# Fitting a minibinder to a DUF3224 protein

A tryptophan sits on a strand of our target, a DUF3224 domain-containing protein from Pseudoalteromonas, in a site that mixes aromatic rings, glycines and charged side chains. Here we compare variants of a 65-residue helical minibinder modelled against that site. Every structure and binding outcome is computed, not measured.

Target sequence: MKLAGIFQVIDWQESDVDLLDNETKITHAIVQQTYKGDLVGTSTVHYLLYYDKEGNAAFNGLEIFKHESNEESTLVIRHEGRFKDGIASSNFSIINCEYNQDMIGKTGSFKSIEGQKSTYLIE

Starting binder: QETPLEARGRELARLLRAFIREHPEAYASNDDDSAEGRKRRLARIVARNFPGYAALVYLFDFDFN

Predicted complex (target, then binder):
């Protein structure tokens, strides 16, 4: 069963963690998002990002998604993503789901589109 | 209504416009004048000069041509 839709980034607060040199660094971001489509709700993501000398990034993160209809209906999602070629994208897995154990271990991806939004797919 | 992220994007656009006005060579290049090349140079400018804004180059489509 595939789940698909769009999320929109509402807020992105990022701070430096380690200034490796004048061209590379590690940061932490706290991100607030809203979901539409097969998932409807909100999420908070914590990313750790490495920016290279070209301004591309590799990041990983943990996301807590909560359904709008029931905030106890949660997903915990682990991301491995990148900023490259003008696109933010991630491959992720569901590491916990409070309402459906069959979701645990499912994988998905997101890819940015215009308007601070991303399409997502979970298979 | 404007989200907090949209407000940050607008502020970064203002900062980038001012920076490029003072440093036009940082954005334009004889070696690579493609849209992708300009985006990479924007990402570098932001990462080096505007802490806290680094990701916004990937969240917004800035164009200063």
């Amino acid at each position: 069963m595939k789940l698909a839709g769009i999320f929109q980034v509402i807020d992105w607060q990022e701070s430096d963690v380690d200034l490796l040199d004048n061209e590379t660094k590690i940061t932490h971001a706290i991100v607030q998002q809203t979901y539409k489509g097969d998932l409807v709700g909100t999420s908070t993501v914590h990313y750790l990002l490495y920016y290279d000398k070209e301004g591309n990034a590799a990041f990983n993160g943990l996301e807590i998604f909560k359904h709008e209809s029931n905030e106890e209906s949660t997903l915990v999602i682990r991301h491995e993503g990148r900023f490259k070629d003008g696109i933010a994208s991630s491959n992720f897995s569901i590491i916990n789901c409070e309402y459906n154990q069959d979701m645990i271990g499912k994988t998905g991806s997101f890819k940015s589109i215009e308007g601070q939004k991303s399409t997502y797919l979970i298979e | 209504q404007e989200t907090p992220l949209e407000a940050r994007g607008r502020e970064l656009a203002r900062l980038l416009r001012a920076f490029i006005r003072e440093h036009p060579e940082a954005y334009a290049s004889n070696d690579d004048d493609s849209a992708e090349g300009r985006k990479r140079r924007l990402a570098r400018i932001v990462a080096r000069n505007f802490p806290g804004y680094a990701a916004l180059v990937y969240l917004f489509d800035f164009d200063f041509n």

The binder's first helix lies along target Val9 to Trp12, its second reaches target Glu54, Gly55 and Gly86, and its third meets target Trp12, Tyr51 and Phe83. Substitutions are always in the binder, and each design is compared with the parent sequence, the best so far.

## 1. Leu59→Arg

Q: What is the predicted effect of Leu59→Arg on binding?

A: Decline, and a large one. Leu59, on the binder's third helix, rests against target Trp12, and its backbone hydrogen-bonds to target Gln116. The variant has no reliable placement, plausibly because a charge suits this greasy contact poorly.

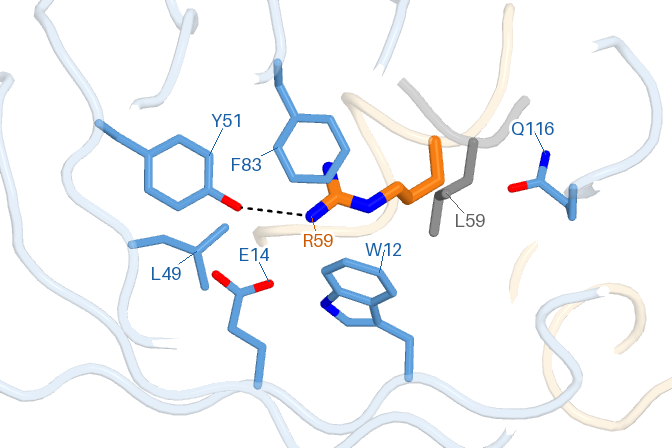
Leu59→Arg, with the old side chain gray, the new one orange, and target residues including Trp12 and Gln116 blue. These views use one predicted model apiece and draw its polar contacts as dashes; some don't hold up in repeat predictions, and the text doesn't count them.

## 2. Pro51→Ile and Leu59→Tyr

Q: Do Pro51→Ile and Leu59→Tyr make a stronger binder or a weaker one?

A: A far weaker one is predicted, with no dependable bound structure. Binder Pro51, in a loop, only grazes target Asp16 and Lys25. Replacing it may loosen that loop, or tyrosine may crowd target Trp12.

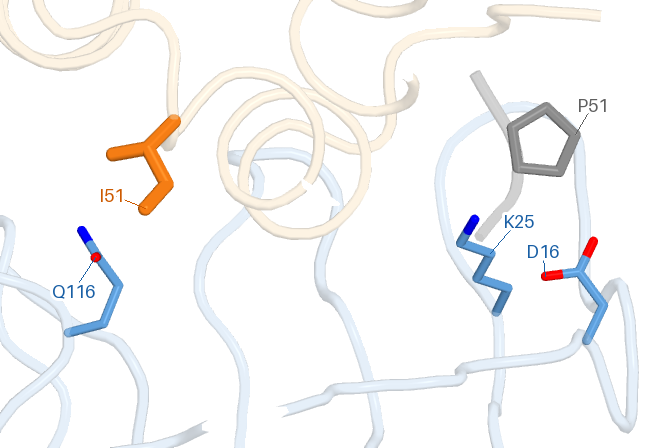
Pro51→Ile overlaid on the parent's pose, with target Asp16 and Lys25.

## 3. Leu59→Lys

Q: Might Leu59→Lys bind more poorly?

A: Yes, much poorer binding is expected, and the binder's position is uncertain. Like arginine, lysine probably cannot replace leucine's compact, nonpolar fit against target Trp12.

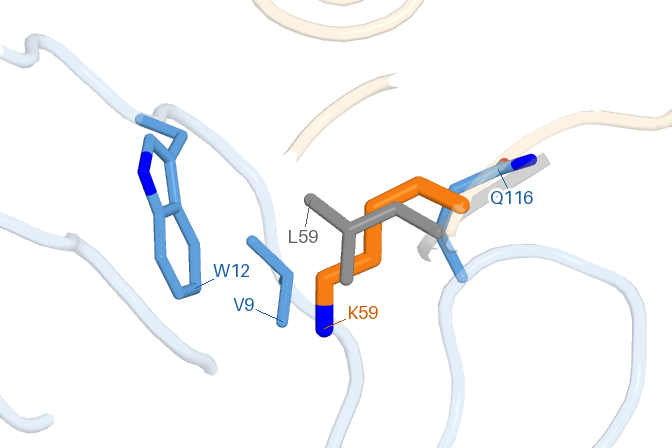
Leu59→Lys with target Val9, Trp12 and Gln116.

## 4. Arg48→Leu, Ala54→Val and Asp61→Tyr

Q: Do Arg48→Leu, Ala54→Val and Asp61→Tyr make the binder stick better?

A: No, predicted binding is far worse. In the parent sequence, Ala54 sits against target Tyr51, while binder Arg48 and Asp61 merely brush target Glu23 and Glu114, respectively. Branched valine may fit badly, but no trustworthy complex emerges to show which substitution matters.

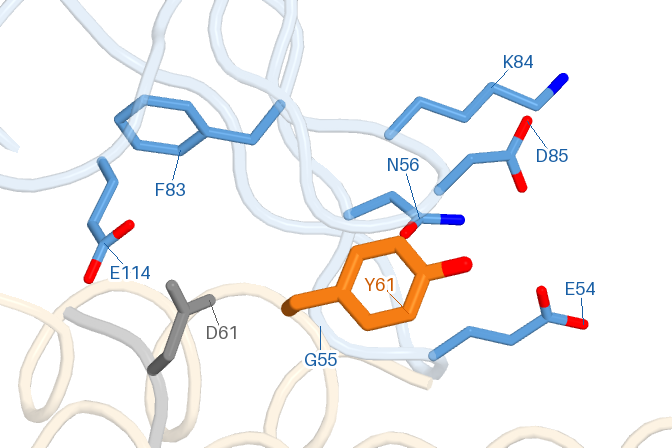
Asp61→Tyr overlaid on the parent's pose, with target residues including Phe83 and Glu114.

## 5. Ala55→His and Leu59→Thr

Q: Is the binder worse after Ala55→His and Leu59→Thr?

A: Yes, far worse in the prediction, with no clear binding arrangement. Binder Ala55 nestles against target Trp12 and Phe83. Histidine may be too bulky there, while threonine offers the tryptophan less nonpolar surface than leucine does.

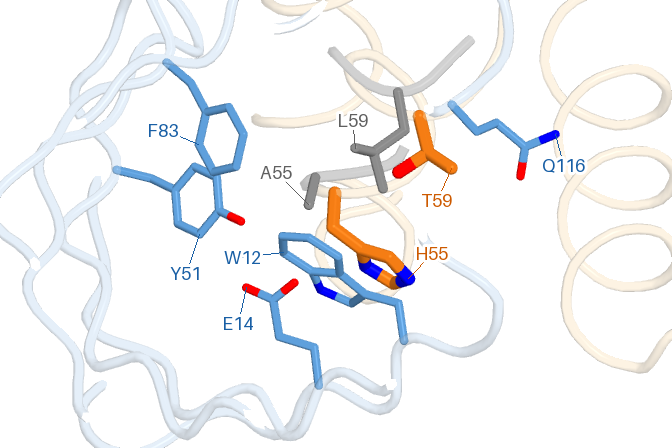
Ala55→His and Leu59→Thr with target Trp12, Tyr51 and Phe83.

## 6. Ala47→Glu and Tyr58→Glu

Q: What verdict describes predicted binding after Ala47→Glu and Tyr58→Glu?

A: Decline, a steep one. Binder Ala47 hardly reaches target Lys25, but binder Tyr58 covers target Phe83, Lys84 and Gly86 and hydrogen-bonds to target Gly55 and Asn56. Losing that ring is a plausible cause, though the variant cannot be placed reliably.

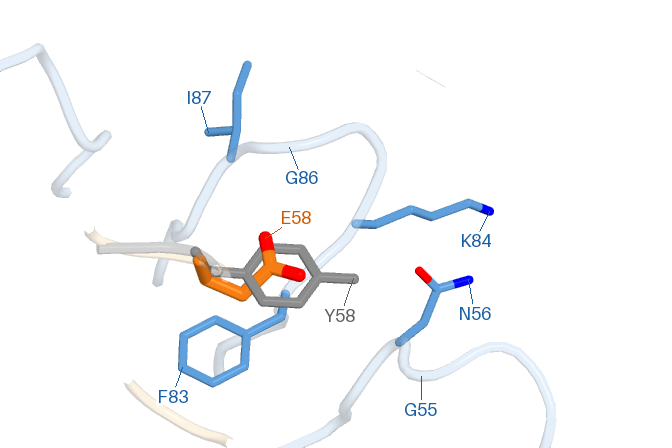
Tyr58→Glu overlaid on the parent's pose, with target Asn56, Phe83 and Gly86.

## 7. Ala54→Val and Ala55→Leu

Q: Is the design with Ala54→Val and Ala55→Leu stronger or weaker?

A: Much weaker, as modelled, and without a convincing complex. The two alanines lie against target Tyr51, Trp12 and Phe83, so branched replacements may push the third helix off these rings.

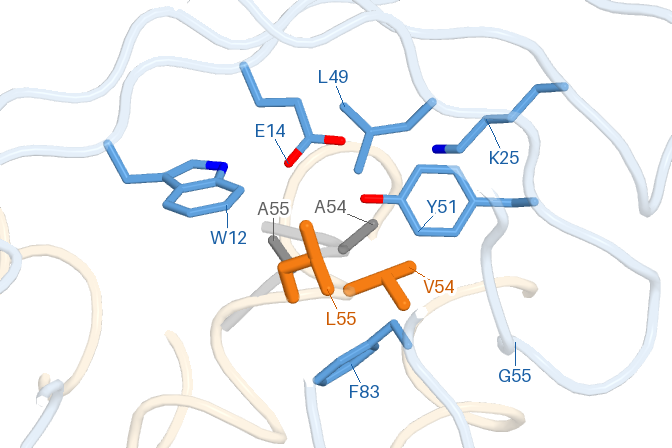
Ala54→Val and Ala55→Leu with target Trp12, Tyr51 and Phe83.

## 8. Leu5→Val and Ala47→His

Q: Might Leu5→Val and Ala47→His weaken binding?

A: No, this design is expected to bind far better. On the second helix, His47 reaches what alanine cannot, hydrogen-bonding to the backbones of target Glu23 and Asp52 and touching target Lys25, Tyr51, Lys53 and Gly55. On the first helix, Val5 keeps leucine's backbone bond to target Ile10 and now lies along target Val9 to Asp11. The histidine's contacts are suggestive, but neither substitution is tested alone. Both carry forward.

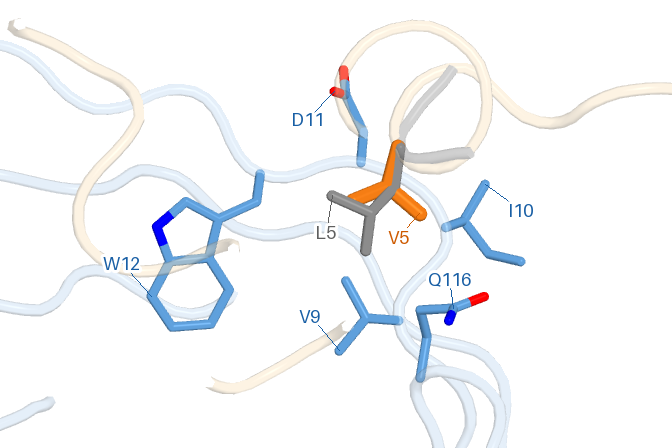
Leu5→Val with target Val9, Ile10 and Asp11.

## 9. Ala54→Glu

Q: Does Ala54→Glu help the binder stick?

A: Yes, it improves predicted binding. The glutamate keeps alanine's contact with target Tyr51 and adds a salt bridge to target Lys25. That attraction apparently outweighs the nearby negative charges of target Glu14 and Asp16, along with hydrogen bonds lost elsewhere to target Tyr51 and Asn56. Glu54 joins the parent sequence.

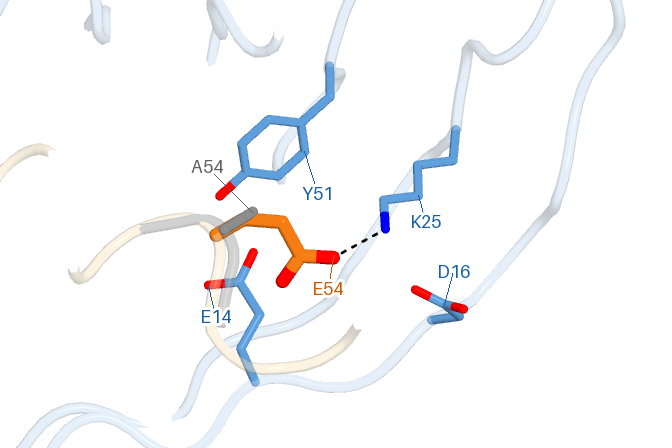
Ala54→Glu with target Glu14, Asp16, Lys25 and Tyr51.

## 10. Arg48→Tyr

Q: Is the binder worse after Arg48→Tyr?

A: No, computed binding is about the same. This second-helix position trades a salt bridge with target Glu23 for packing against it and a hydrogen bond to the backbone of target Lys53. The exchange seems even, and arginine stays.

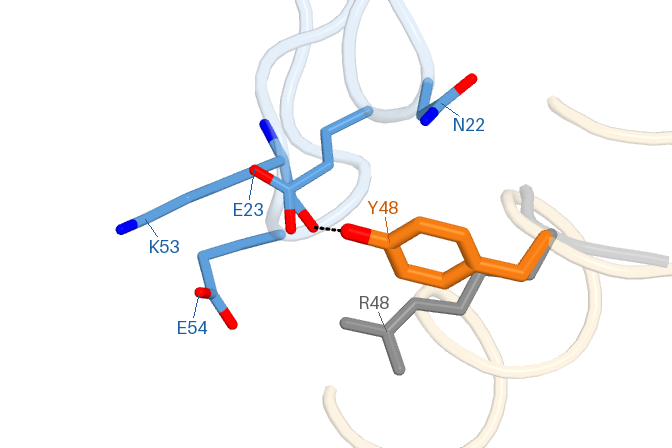
Arg48→Tyr with target Glu23 and Lys53.

## 11. Tyr58→Met

Q: What does Tyr58→Met do to predicted binding?

A: Decline. Methionine still touches target Phe83 and Gly86, but gives up target Lys84, Ile87 and the hydrogen bond to target Gly55. Binder His47 also loses its bonds to the target backbone. A flat ring may steady this region better than a flexible chain.

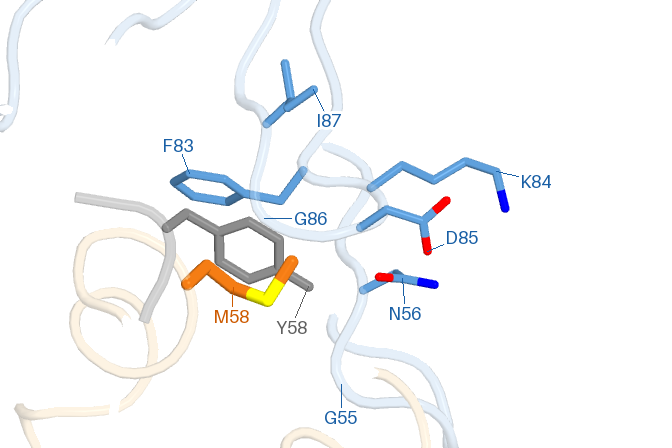
Tyr58→Met with target Gly55, Phe83, Gly86 and Ile87.

## 12. Arg44→Asn and Glu54→Arg

Q: Which describes the design with Arg44→Asn and Glu54→Arg, stronger or weaker?

A: Far weaker, by prediction. The shorter Asn44 loses arginine's salt bridge to the target's own Glu54. Binder Arg54 pairs with target Asp16 but brings positive charge beside target Lys25, and binder His47 loses contact with target Lys25 and Tyr51. Either change in charge could be responsible.

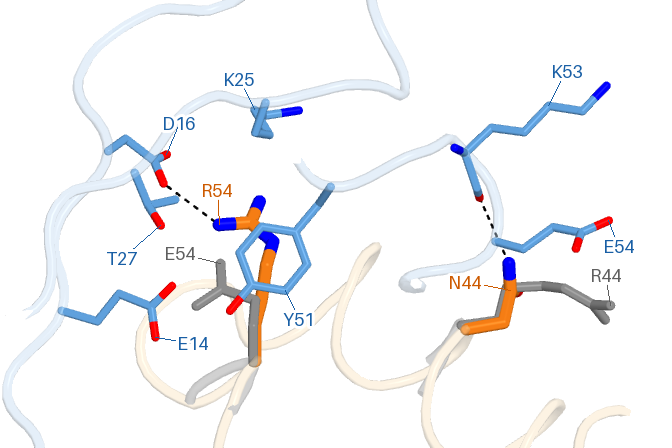
Arg44→Asn and Glu54→Arg with target Asp16, Lys25 and Glu54.

## 13. Val5→Ile, Arg8→Met and Ala55→Ile

Q: Might Val5→Ile, Arg8→Met and Ala55→Ile give poorer binding?

A: Yes, much poorer binding is expected. Binder Met8 cannot make arginine's hydrogen bond to the backbone of target Trp12, and binder Ile5 loses target Asp11. Binder Ile55 still meets target Trp12 and Phe83, though its bulk may shift the helix. These effects cannot be separated.

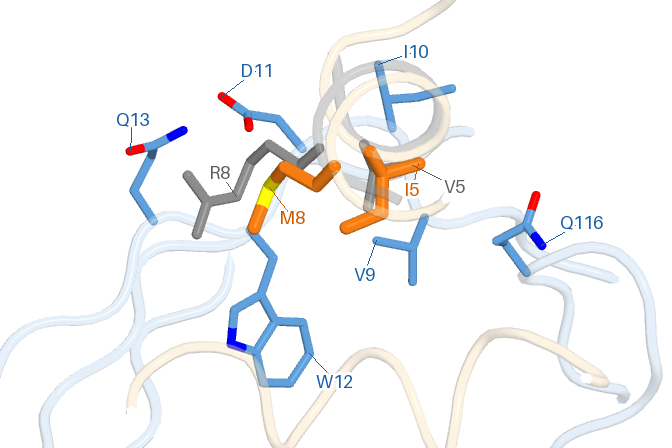
Val5→Ile and Arg8→Met with target Ile10, Asp11 and Trp12.

## 14. Arg8→Lys, Glu36→Leu and Tyr58→Phe

Q: Do Arg8→Lys, Glu36→Leu and Tyr58→Phe make the binder stick better?

A: Yes, modelled binding improves. Binder Lys8 keeps the bond to the backbone of target Trp12 and adds one to target Gln13. On the second helix, Leu36 leans on target Asp85, where glutamate makes no lasting contact and may be repelled. Binder Phe58, lacking the hydroxyl, gives up the bond to target Gly55 but still covers target Phe83, Gly86 and Ile87. The gain belongs to the set, and all three carry forward.

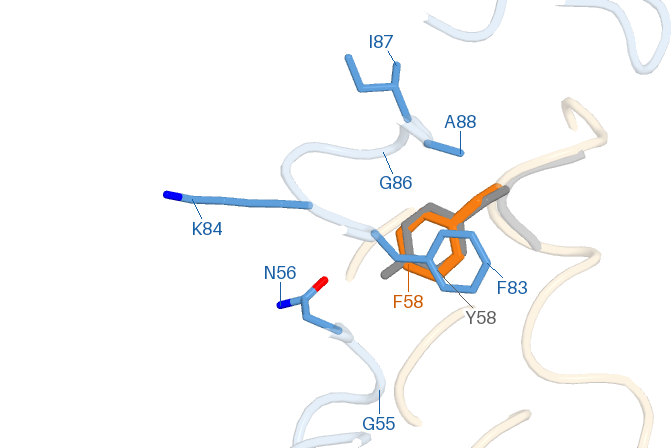
Tyr58→Phe with target Phe83, Gly86 and Ile87.

## 15. Leu36→Ala, Glu54→Ala and Phe58→Tyr

Q: Is the binder worse after Leu36→Ala, Glu54→Ala and Phe58→Tyr?

A: Yes, it is predicted to bind worse. The alanines lose the contact with target Asp85 and the salt bridge to target Lys25. Tyrosine regains hydrogen bonds to target Gly55 and Asn56, apparently too little to compensate.

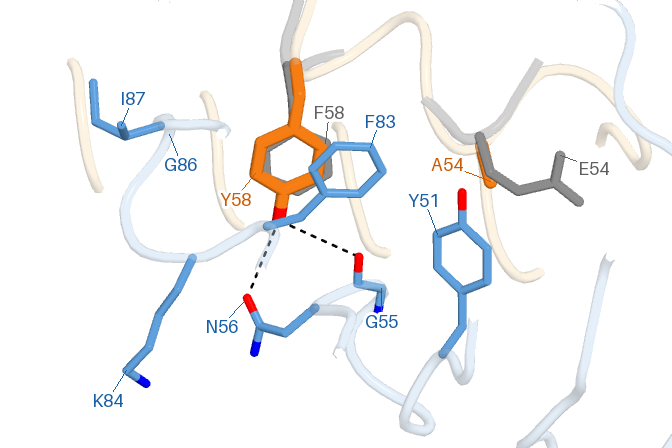
Glu54→Ala and Phe58→Tyr with target Tyr51, Asn56 and Phe83.

## 16. Arg48→Leu

Q: What is the predicted effect of Arg48→Leu?

A: None, roughly. Leucine rests against target Glu23 without a salt bridge, while binder Arg44 switches its own bridge from target Glu54 to Glu23, perhaps compensating. The parent sequence stays.

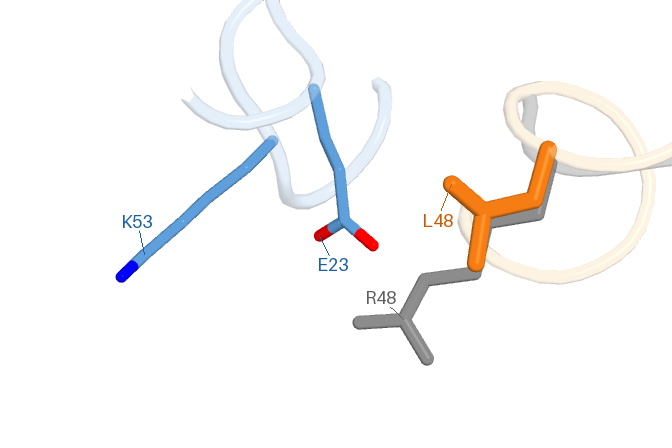
Arg48→Leu with target Glu23 and Lys53.

## 17. Arg48→Lys

Q: Does Arg48→Lys make a stronger binder or a weaker one?

A: Neither; predicted binding is about equal. Lysine keeps the charge but only skims target Glu23, suggesting that arginine's salt bridge contributes little. The substitution is not kept.

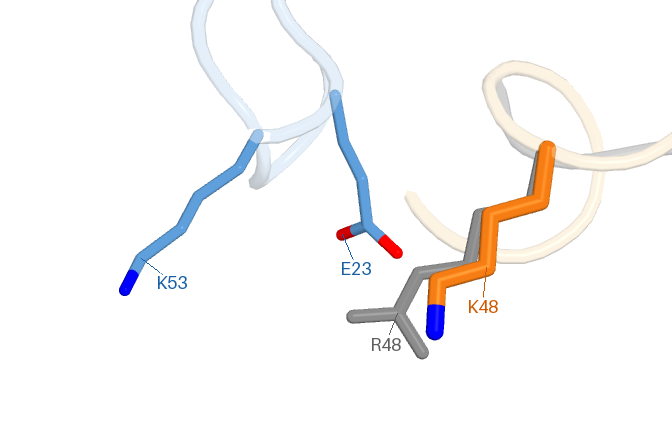
Arg48→Lys with target Glu23 and Lys53.

## What this target wants

Design 14 is the best overall and is predicted to bind far better than the start. It carries Leu5→Val, Arg8→Lys, Glu36→Leu, Ala47→His, Ala54→Glu and Tyr58→Phe.

Final binder: QETPVEAKGRELARLLRAFIREHPEAYASNDDDSALGRKRRLARIVHRNFPGYEALVFLFDFDFN

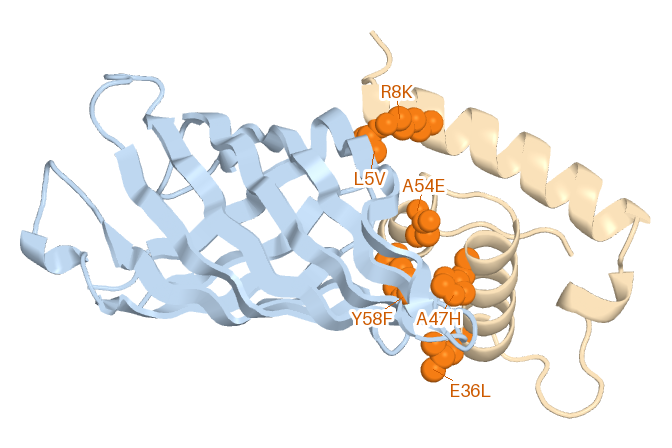
The final complex, with the target pale blue, the binder pale orange, and side chains that differ from the start as orange spheres.

The predictions favor a third helix fitted closely to the target's aromatic residues: leucine at 59 against target Trp12, a small alanine at 55, and an aromatic ring at 58 over target Phe83 and Gly86. Glutamate at binder position 54 adds a charge partner for target Lys25.

Elsewhere, the favored binder has Val5 and Lys8 hydrogen-bonding along the target strand, His47 reaching the backbones of target Glu23 and Asp52, and Leu36 beside target Asp85, although the support for these comes from combined substitutions. Position 48 is tolerant, accepting arginine, tyrosine, leucine or lysine.

The predictions argue against positive charge at 59 and methionine at 58. With less certainty, because other substitutions accompany them, they also disfavor bulk at 55, valine or arginine at 54, glutamate at 58, and losing the hydrogen-bond donor at 8.